# Tuning a minibinder against a DNA protection protein

The target is the DNA starvation/stationary phase protection protein from Ignavibacteria. The site is a largely helical surface with an adjoining loop, and the binder is a helical miniprotein of 66 residues.

Target sequence: MSQANARIAALLTDILADQHVIYMKARNYHWNITGPHFFALHTKFEEIYTLFADQIDEVAERIRTFGEKVPGTMVELVNKSSLTEDPDVNGSESKMAGNLADDLSKLAAKMEKSAMEMQNEFQDEVTAGMLYGYAQGFEKDVWMLKSFLA

Starting binder sequence: GPSLEEFLEYMKGHSNEEFASELKVFLMFFDELDELDIEEFVKAAEEKNENVDAEAVKEVLEEALQ

Computed backbone of the complex, before any changes:
């Protein structure tokens, strides 16, 4: 296994950990959201975690194509993540939407930075393209969530 | 995302104030806003929810389409 493959897999594993934290946060918010805009937020949070389920699988399988195993326990993934879980099941609409928008922004920035390294240092245009695509989608979600908060 | 029919079904029995407020946020996330027929939506909303004020709903839709 090359040093390039190991580094790319490590960057993807770091992303995978954040994806799991956001996935569960969106599910938590979908279950526990209350308020005057329940329908719109309840369904938006579901759209987000459904998207993340698909993207999690894609990232994990990409890691496997580089010859590395993938972390398979929630404790390991949470410990690797730079994001923080939210144990508060009674958050306001604004808190939930804001927290999720912040996390999506952080992950988008990490994906863009990782994609640049993959592209510039290792000429892995395929993995970089995948991450840029995800980041673009998150920027749209962030814009929508922030529009709700305005 | 959620359909117009799903939204209207959820909002049965809600006050006009709740309906208008929720609709404003729903439209922020609605993908096919440009294809929405205002007159048909208002008619459907009135048929499913007796509390709906057609003029208030039209105003929300017109603002969203600007």
């Amino acid at each position: 296994m090359s040093q390039a493959n190991a580094r790319i897999a490590a960057l993807l594993t770091d992303i995978l950990a954040d994806q799991h934290v956001i996935y569960m946060k969106a599910r938590n918010y979908h279950w526990n959201i209350t308020g005057p805009h329940f329908f719109a937020l309840h369904t938006k949070f579901e759209e987000i975690y459904t998207l993340f389920a698909d993207q999690i699988d894609e990232v994990a399988e990409r890691i496997r194509t580089f010859g590395e195993k993938v972390p398979g326990t929630m404790v390991e993934l949470v410990n690797k993540s730079s994001l923080t879980e939210d144990p508060d099941v009674n958050g306001s609409e604004s808190k939930m939407a804001g927290n999720l928008a912040d996390d999506l922004s952080k992950l988008a920035a990490k994906m863009e930075k990782s994609a640049m390294e993959m592209q510039n240092e290792f000429q892995d245009e395929v993995t970089a393209g995948m991450l840029y695509g995800y980041a673009q989608g998150f920027e749209k979600d962030v814009w929508m969530l922030k529009s709700f908060l305005a | 995302g959620p359909s117009l029919e799903e939204f209207l079904e959820y909002m049965k029995g809600h006050s006009n104030e709740e309906f208008a407020s929720e609709l404003k946020v729903f439209l922020m996330f609605f993908d096919e806003l440009d294809e929405l027929d205002i007159e048909e939506f208002v008619k459907a909303a009135e048929e499913k929810n007796e509390n709906v004020d057609a003029e208030a709903v039209k105003e929300v839709l017109e603002e969203a389409l600007q």

On the target, loop residues Pro36 and His37 lead into a helix bearing Phe38, Phe39, Ala40, Leu41, Thr43, Lys44 and Glu47. Another helical stretch contributes Lys140, Met144, Leu145, Ser147 and Phe148.

All structures here, and the effect of every mutation, are computed rather than measured. Each variant is compared with the parent sequence, meaning the best design up to that point, and only a variant that improves on it passes its mutations on.

## E22K

Is predicted binding better after E22K, or not? It is far worse. In the parent sequence, Glu22 on the binder's second helix lies against target His37 and Phe39 and hydrogen bonds to the backbone of Phe38 and Phe39. With lysine, no reliable bound arrangement emerges. Backbone NH groups at the start of a helix generally welcome a negatively charged acceptor, so a positively charged donor is probably a poor match.

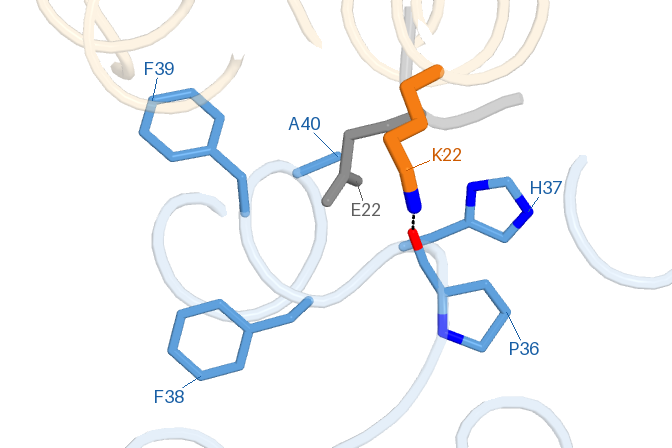
E22K beside target residues Pro36 to Ala40, with the old side chain in gray, the new one in orange and the target's residues in blue. In every panel, a dashed line is a polar contact in that particular model; some don't hold up in repeat predictions, and the text doesn't count them.

## E22M

Would E22M be a gain or a loss for binding? A predicted loss. Methionine is about as long as the binder's Glu22 and could in principle rest against the same target rings, but it is a poor hydrogen bond acceptor. The binder's placement becomes uncertain, suggesting that bulk alone does not satisfy this position.

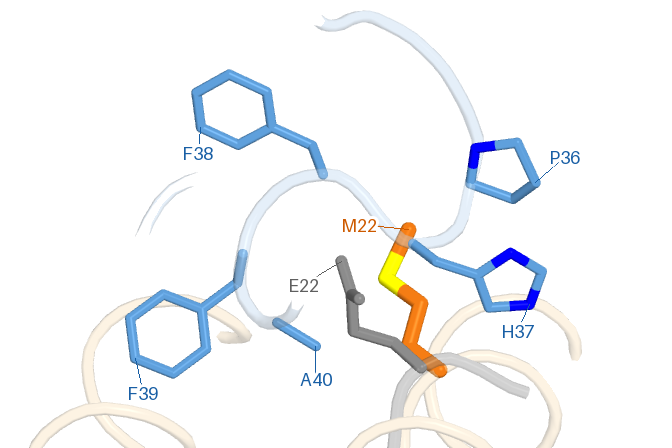
E22M with target His37, Phe38 and Phe39.

## F29H

Would the F29H variant bind less well than the parent sequence? Yes, far less well, by prediction. Phe29, on the binder's second helix, sits among target Ala40, Leu41, Lys44 and Met144, bridging both helical parts of the site. The histidine variant has no dependable fit. Its smaller, more polar ring probably suits this largely hydrophobic patch poorly.

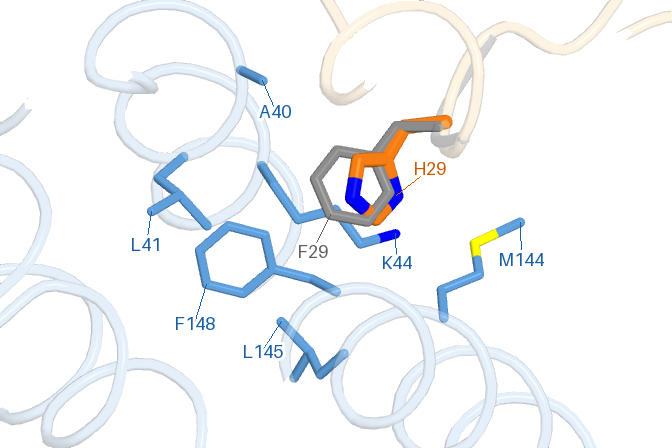
F29H laid onto the parent's pose, among target Ala40, Leu41, Lys44 and Met144.

## E6Q+M28I

Is E6Q+M28I a neutral change as far as binding goes? No, it is predicted to be highly beneficial, and this variant becomes the parent sequence. Position 6, on the binder's first helix, only grazes target Phe39 as either glutamate or glutamine. On the second helix, Met28 rests on target Phe148, whereas Ile28 meets Met144 and Ser147.

The stiffer, branched isoleucine may seat better there, and removing a negative charge at position 6 may also help. Because the mutations arrive together, neither can take the credit alone.

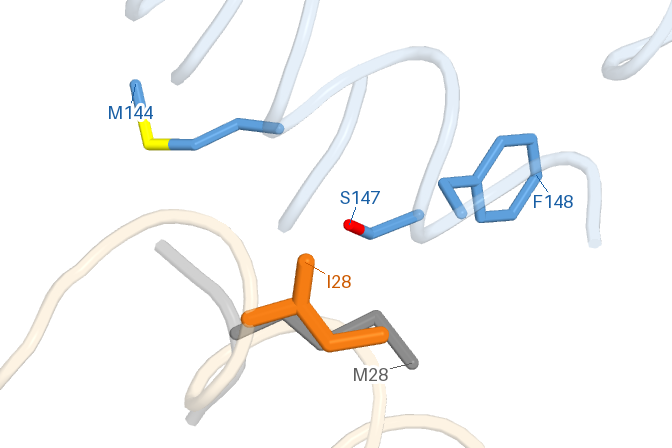
M28I with target Met144, Ser147 and Phe148.

## S21N

Weaker or stronger: the binder with S21N? Weaker, as modelled. Ser21, on the binder's second helix, hydrogen bonds to target His37, while Asn21 makes only glancing contact with it. Asparagine can form hydrogen bonds too, but its polar atoms lie farther from the backbone and probably miss the geometry that serine achieves.

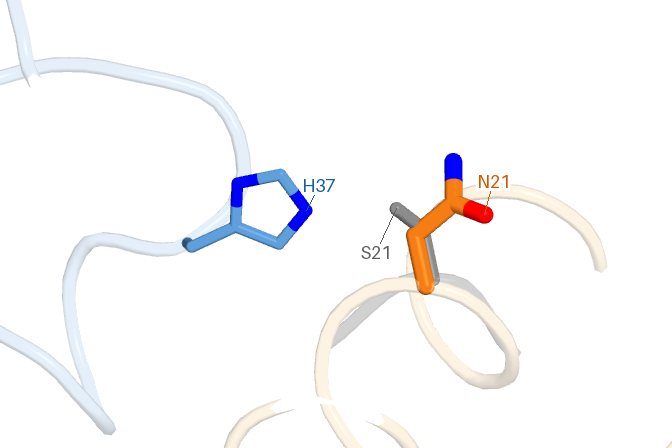
S21N next to target His37.

## V25Q+F26A

Does V25Q+F26A improve predicted binding, or not? It makes it much worse. On the binder's second helix, Val25 touches target His37, Ala40 and Phe148, and Phe26 leans on target Phe39. The variant cannot be placed with confidence. Glutamine brings a polar amide into a mostly nonpolar contact and alanine removes a whole ring, so either or both could be responsible.

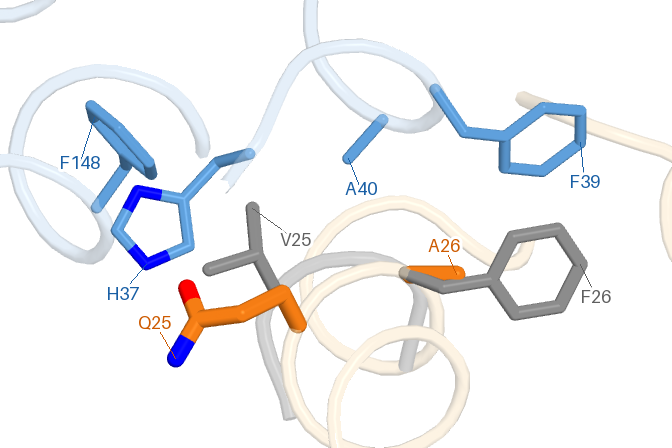
V25Q+F26A with target His37, Phe39, Ala40 and Phe148.

## E22Q

Would E22Q be a gain or a loss? A loss in computed binding. In the current parent sequence, binder Glu22 hydrogen bonds to the backbone of target Phe38, Phe39 and Ala40. Gln22 still lies against His37 and Phe39, but bonds to the backbone of Pro36, Phe39 and Ala40.

Glutamine preserves the shape while removing the charge and turning one acceptor into a donor. The result suggests that the start of this target helix prefers a carboxylate even to a well connected amide.

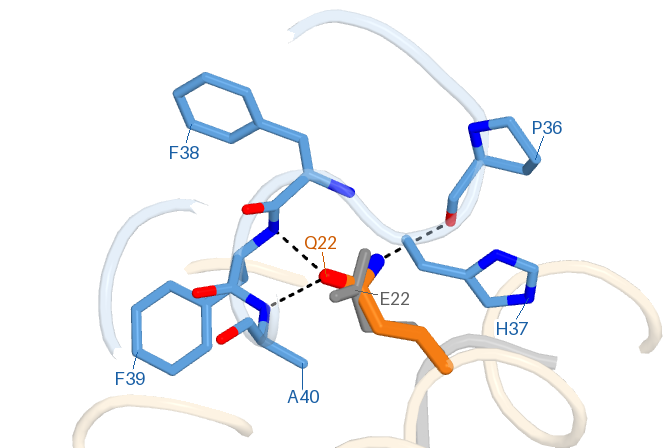
E22Q beside target Pro36, Phe38, Phe39 and Ala40.

## F7D+E22Q

Would F7D+E22Q bind less well than the parent sequence? Yes, it is expected to bind far less well. Phe7, on the binder's first helix, normally covers part of target Phe39, and aspartate replaces that ring with a small charged group. Binder position 22 also loses its carboxylate. E22Q alone retains a defined complex while this pair does not, which points to an added cost from F7D.

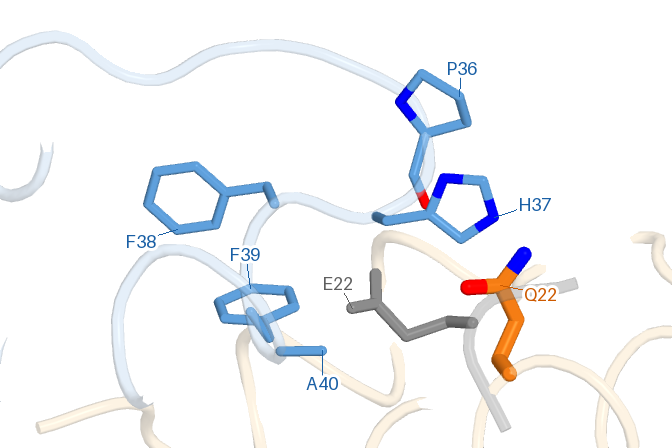
The E22Q mutation of this pair, with target Pro36 to Ala40.

## Q6M+F29A

Is Q6M+F29A neutral for binding? No, it is predicted to be severely detrimental. Binder Gln6 hardly reaches target Phe39, but binder Phe29 now contacts target Ala40, Leu41, Lys44, Met144, Leu145 and Phe148. No convincing complex emerges for the variant. Alanine's inability to fill that space is the likelier cause, in keeping with F29H, although Q6M may contribute.

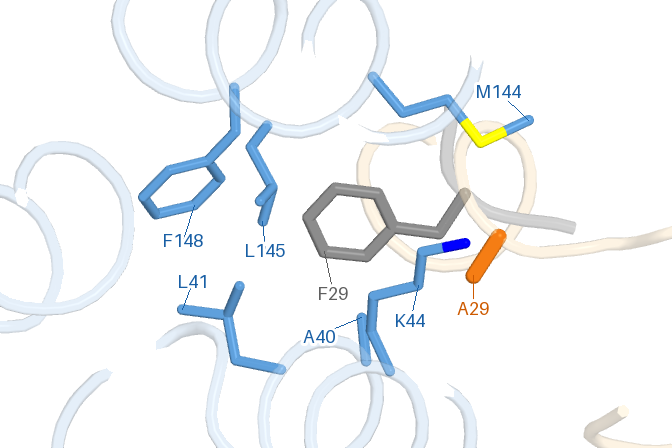
F29A among target Leu41, Lys44, Met144, Leu145 and Phe148.

## E22H+I28L

Weaker or stronger: the binder with E22H+I28L? Much weaker in the prediction. Histidine puts a bulky, mostly neutral ring where binder Glu22 meets the target backbone. Leucine shifts the branch point of binder Ile28, which touches target Met144 and Ser147. The binding mode is left unresolved. Earlier results cast suspicion on E22H, and the effect of I28L alone is unknown.

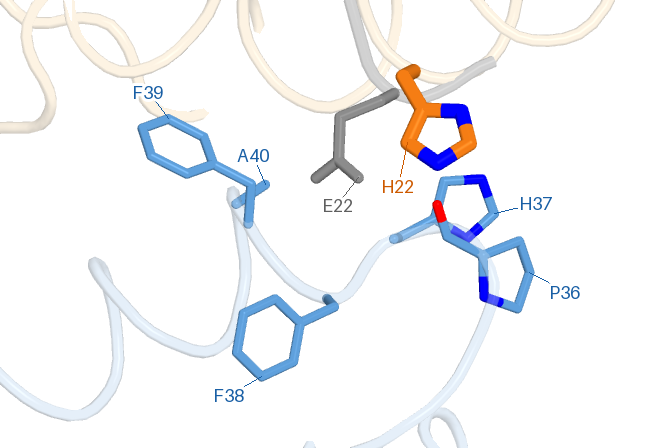
E22H with target His37, Phe38, Phe39 and Ala40.

## Y10F

Is binding better after Y10F, or not? It is computed to be worse. On the binder's first helix, Tyr10 and Phe10 both lie against target Phe38 and Phe39, and they differ only by a hydroxyl.

The contacts change elsewhere. Binder Ile28 gains target Phe148 while binder Phe29 loses it, and binder Phe30 comes away from target Thr43 and Lys44. The binder may settle a little differently, but the local contacts do not explain why the hydroxyl matters.

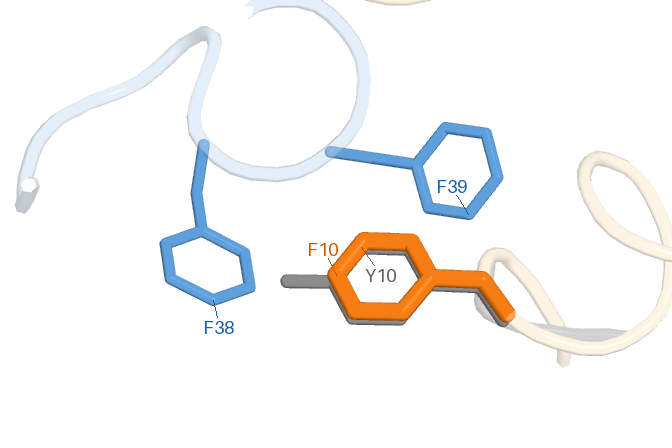
Y10F against target Phe38 and Phe39.

## E18D+V25F+F26L

Would E18D+V25F+F26L be a gain or a loss for binding? A predicted gain, and all three mutations enter the parent sequence. They lie on the binder's second helix, where position 18 has no lasting target contact before or after. Phe25 keeps valine's contacts with target His37 and Phe148 but loses Ala40. Leu26 stays on target Phe39 and adds Ala40.

Elsewhere, binder Gln6, Glu22 and Phe30 gain contact with target Phe39, Pro36 and Glu47, respectively. Binder Pro2 draws back from target Phe39 and Thr43, and binder Ile28 from target Met144. The repacking appears favorable overall, which need not be true of each mutation.

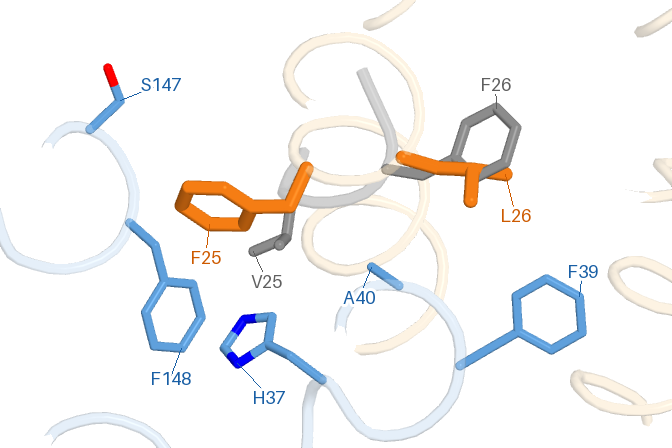
V25F+F26L with target His37, Phe39, Ala40 and Phe148.

## P2L+E22M

Would P2L+E22M bind less well than the parent sequence? Yes, its predicted binding is far poorer. Pro2, in the binder's opening loop, only brushes target Phe39 and Thr43, whereas binder Glu22 is hydrogen bonded to the target backbone. The variant finds no trustworthy position. Since E22M is already unfavorable alone, losing those bonds is a plausible cause, and the part played by P2L is unclear.

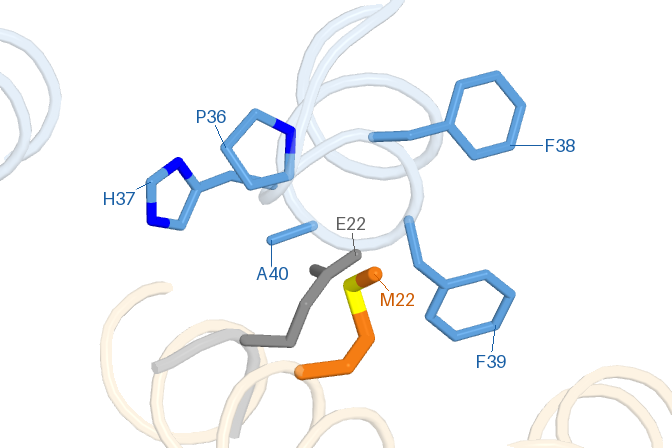
E22M beside target Pro36, His37 and Phe39.

## E22D

Is E22D a neutral change for binding? No, it is strongly detrimental as modelled. Binder Asp22 keeps the charge, the packing against target His37 and Phe39, and the bonds to the backbone of Phe39 and Ala40. It loses the bond to Phe38 and the contact with Pro36, while binder Pro2 regains target Thr43. Aspartate is one methylene shorter than glutamate, so reach seems to matter as well as charge.

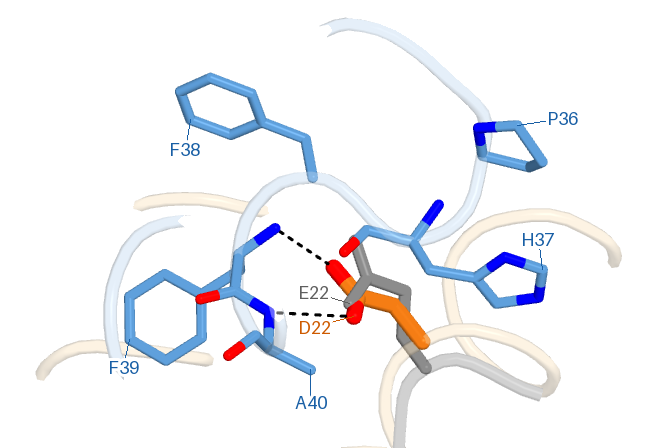
E22D with target Pro36, Phe38, Phe39 and Ala40.

## Y10H+S21N+E22L

Weaker or stronger: the binder with Y10H+S21N+E22L? Far weaker, by prediction. The binder gives up the tyrosine lying against target Phe38 and Phe39, the serine bonded to His37 and the glutamate bonded to the neighboring backbone. Its new contacts are too uncertain to read. Leucine's side chain cannot hydrogen bond and S21N is unfavorable alone, so several costs probably combine.

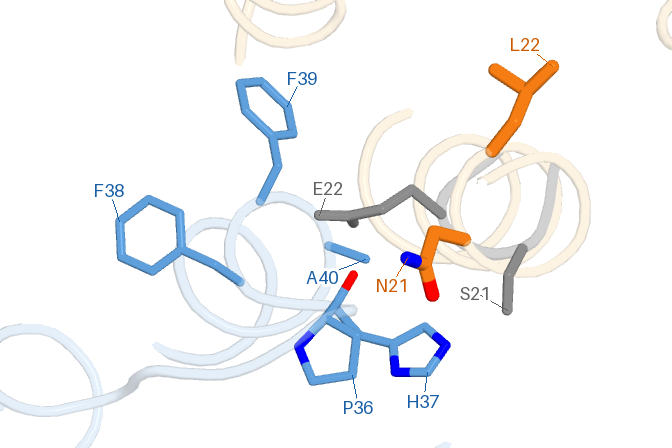
S21N+E22L laid onto the parent's pose, with target Pro36 to Ala40.

## F25V

Is predicted binding better after F25V, or not? Better, yes, and this variant becomes the parent sequence. Restoring valine at binder position 25 keeps the contacts with target His37 and Phe148 and recovers Ala40. Binder Ile28 also returns to target Met144.

The compact side chain probably lets the helix sit more snugly. This single mutation also suggests that the earlier gain comes from E18D, F26L or both, in spite of V25F.

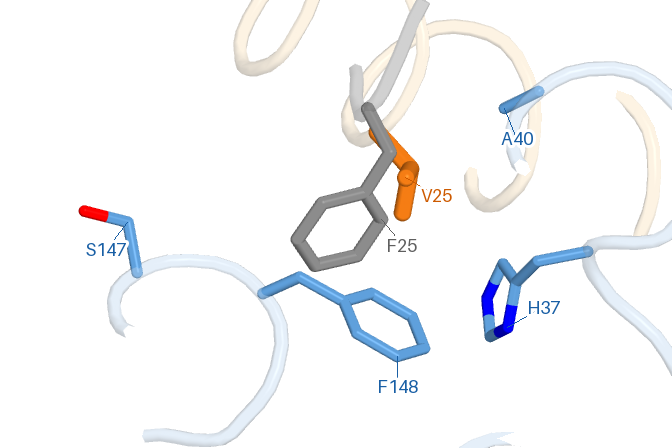
F25V with target His37, Ala40, Ser147 and Phe148.

## F7N+V25M+F30Y

Would F7N+V25M+F30Y be a gain or a loss? A large loss in expected binding. Asparagine removes the binder's Phe7 ring from target Phe39, and methionine lengthens binder Val25 beside target His37, Ala40 and Phe148. Tyrosine adds a hydroxyl to Phe30, a binder loop residue resting on target Thr43, Lys44 and Glu47. With no reliable complex and three simultaneous mutations, the causes cannot be separated.

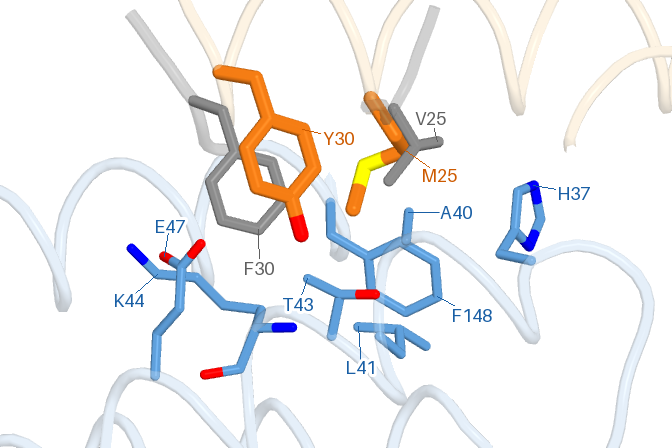
V25M+F30Y with target His37, Ala40, Thr43, Lys44, Glu47 and Phe148.

## F7I+E22A+F29A

Would F7I+E22A+F29A bind less well than the parent sequence? Yes, far less well, as computed. The alanines strip away binder Glu22's bonds to the target backbone and binder Phe29's bridge across the site, while isoleucine replaces the ring facing target Phe39. No clear docking arrangement remains, probably because two central anchors go at once.

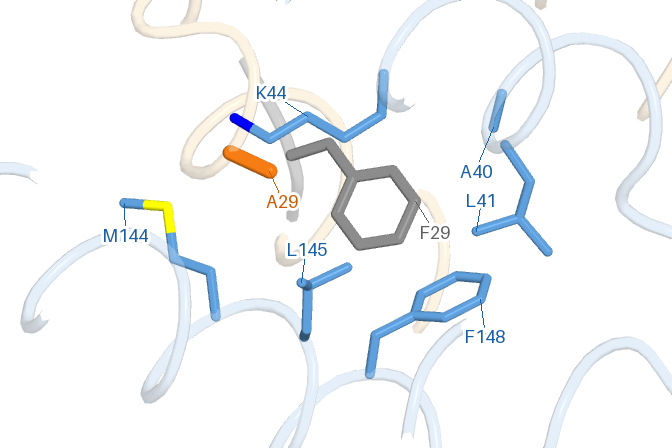
F29A with target Ala40, Leu41, Met144 and Phe148.

## The resulting design and what the target wants

The best design carries E6Q+E18D+F26L+M28I and is predicted to bind far better than the starting binder, with a confidently modelled interface.

Final binder sequence: GPSLEQFLEYMKGHSNEDFASELKVLLIFFDELDELDIEEFVKAAEEKNENVDAEAVKEVLEEALQ

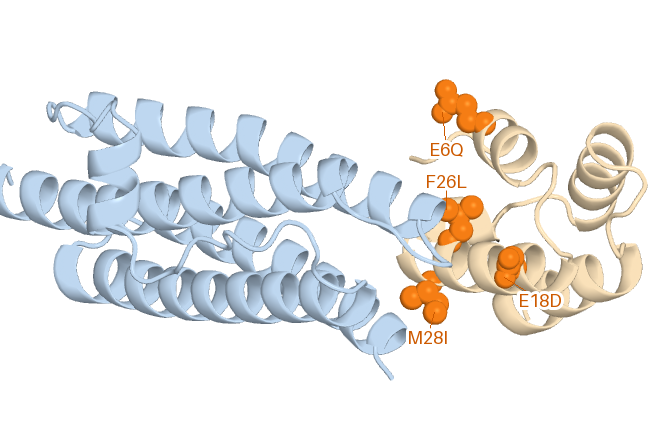
The whole final complex, with the target in pale blue, the binder in pale orange and the side chains that differ from the start as orange spheres.

The predictions favor glutamate at binder position 22, where its charge and length appear to suit the backbone of target Phe38, Phe39 and Ala40. Even glutamine and aspartate fall short. Next door, serine at 21 is preferred to asparagine for bonding to target His37.

Around this polar anchor, they favor well fitted hydrophobic side chains. Binder Phe29 spans the patch that includes target Leu41 and Met144, and a compact valine at 25 does better than phenylalanine. Binder Phe7 and Tyr10 cover target Phe39, with the tyrosine hydroxyl worth keeping. The binder's Gln6, Asp18, Leu26 and Ile28 are supported only in combination. At the edge, binder Phe30 rests on target Thr43, Lys44 and Glu47, and binder Asp31 forms a salt bridge with target Lys140, though neither is tested alone.

The predictions argue against replacing the binder's Glu22, making positions 7 or 29 small or polar, and crowding position 25. Even a chemically conservative mutation deserves caution where a side chain holds a precise hydrogen bond to this target.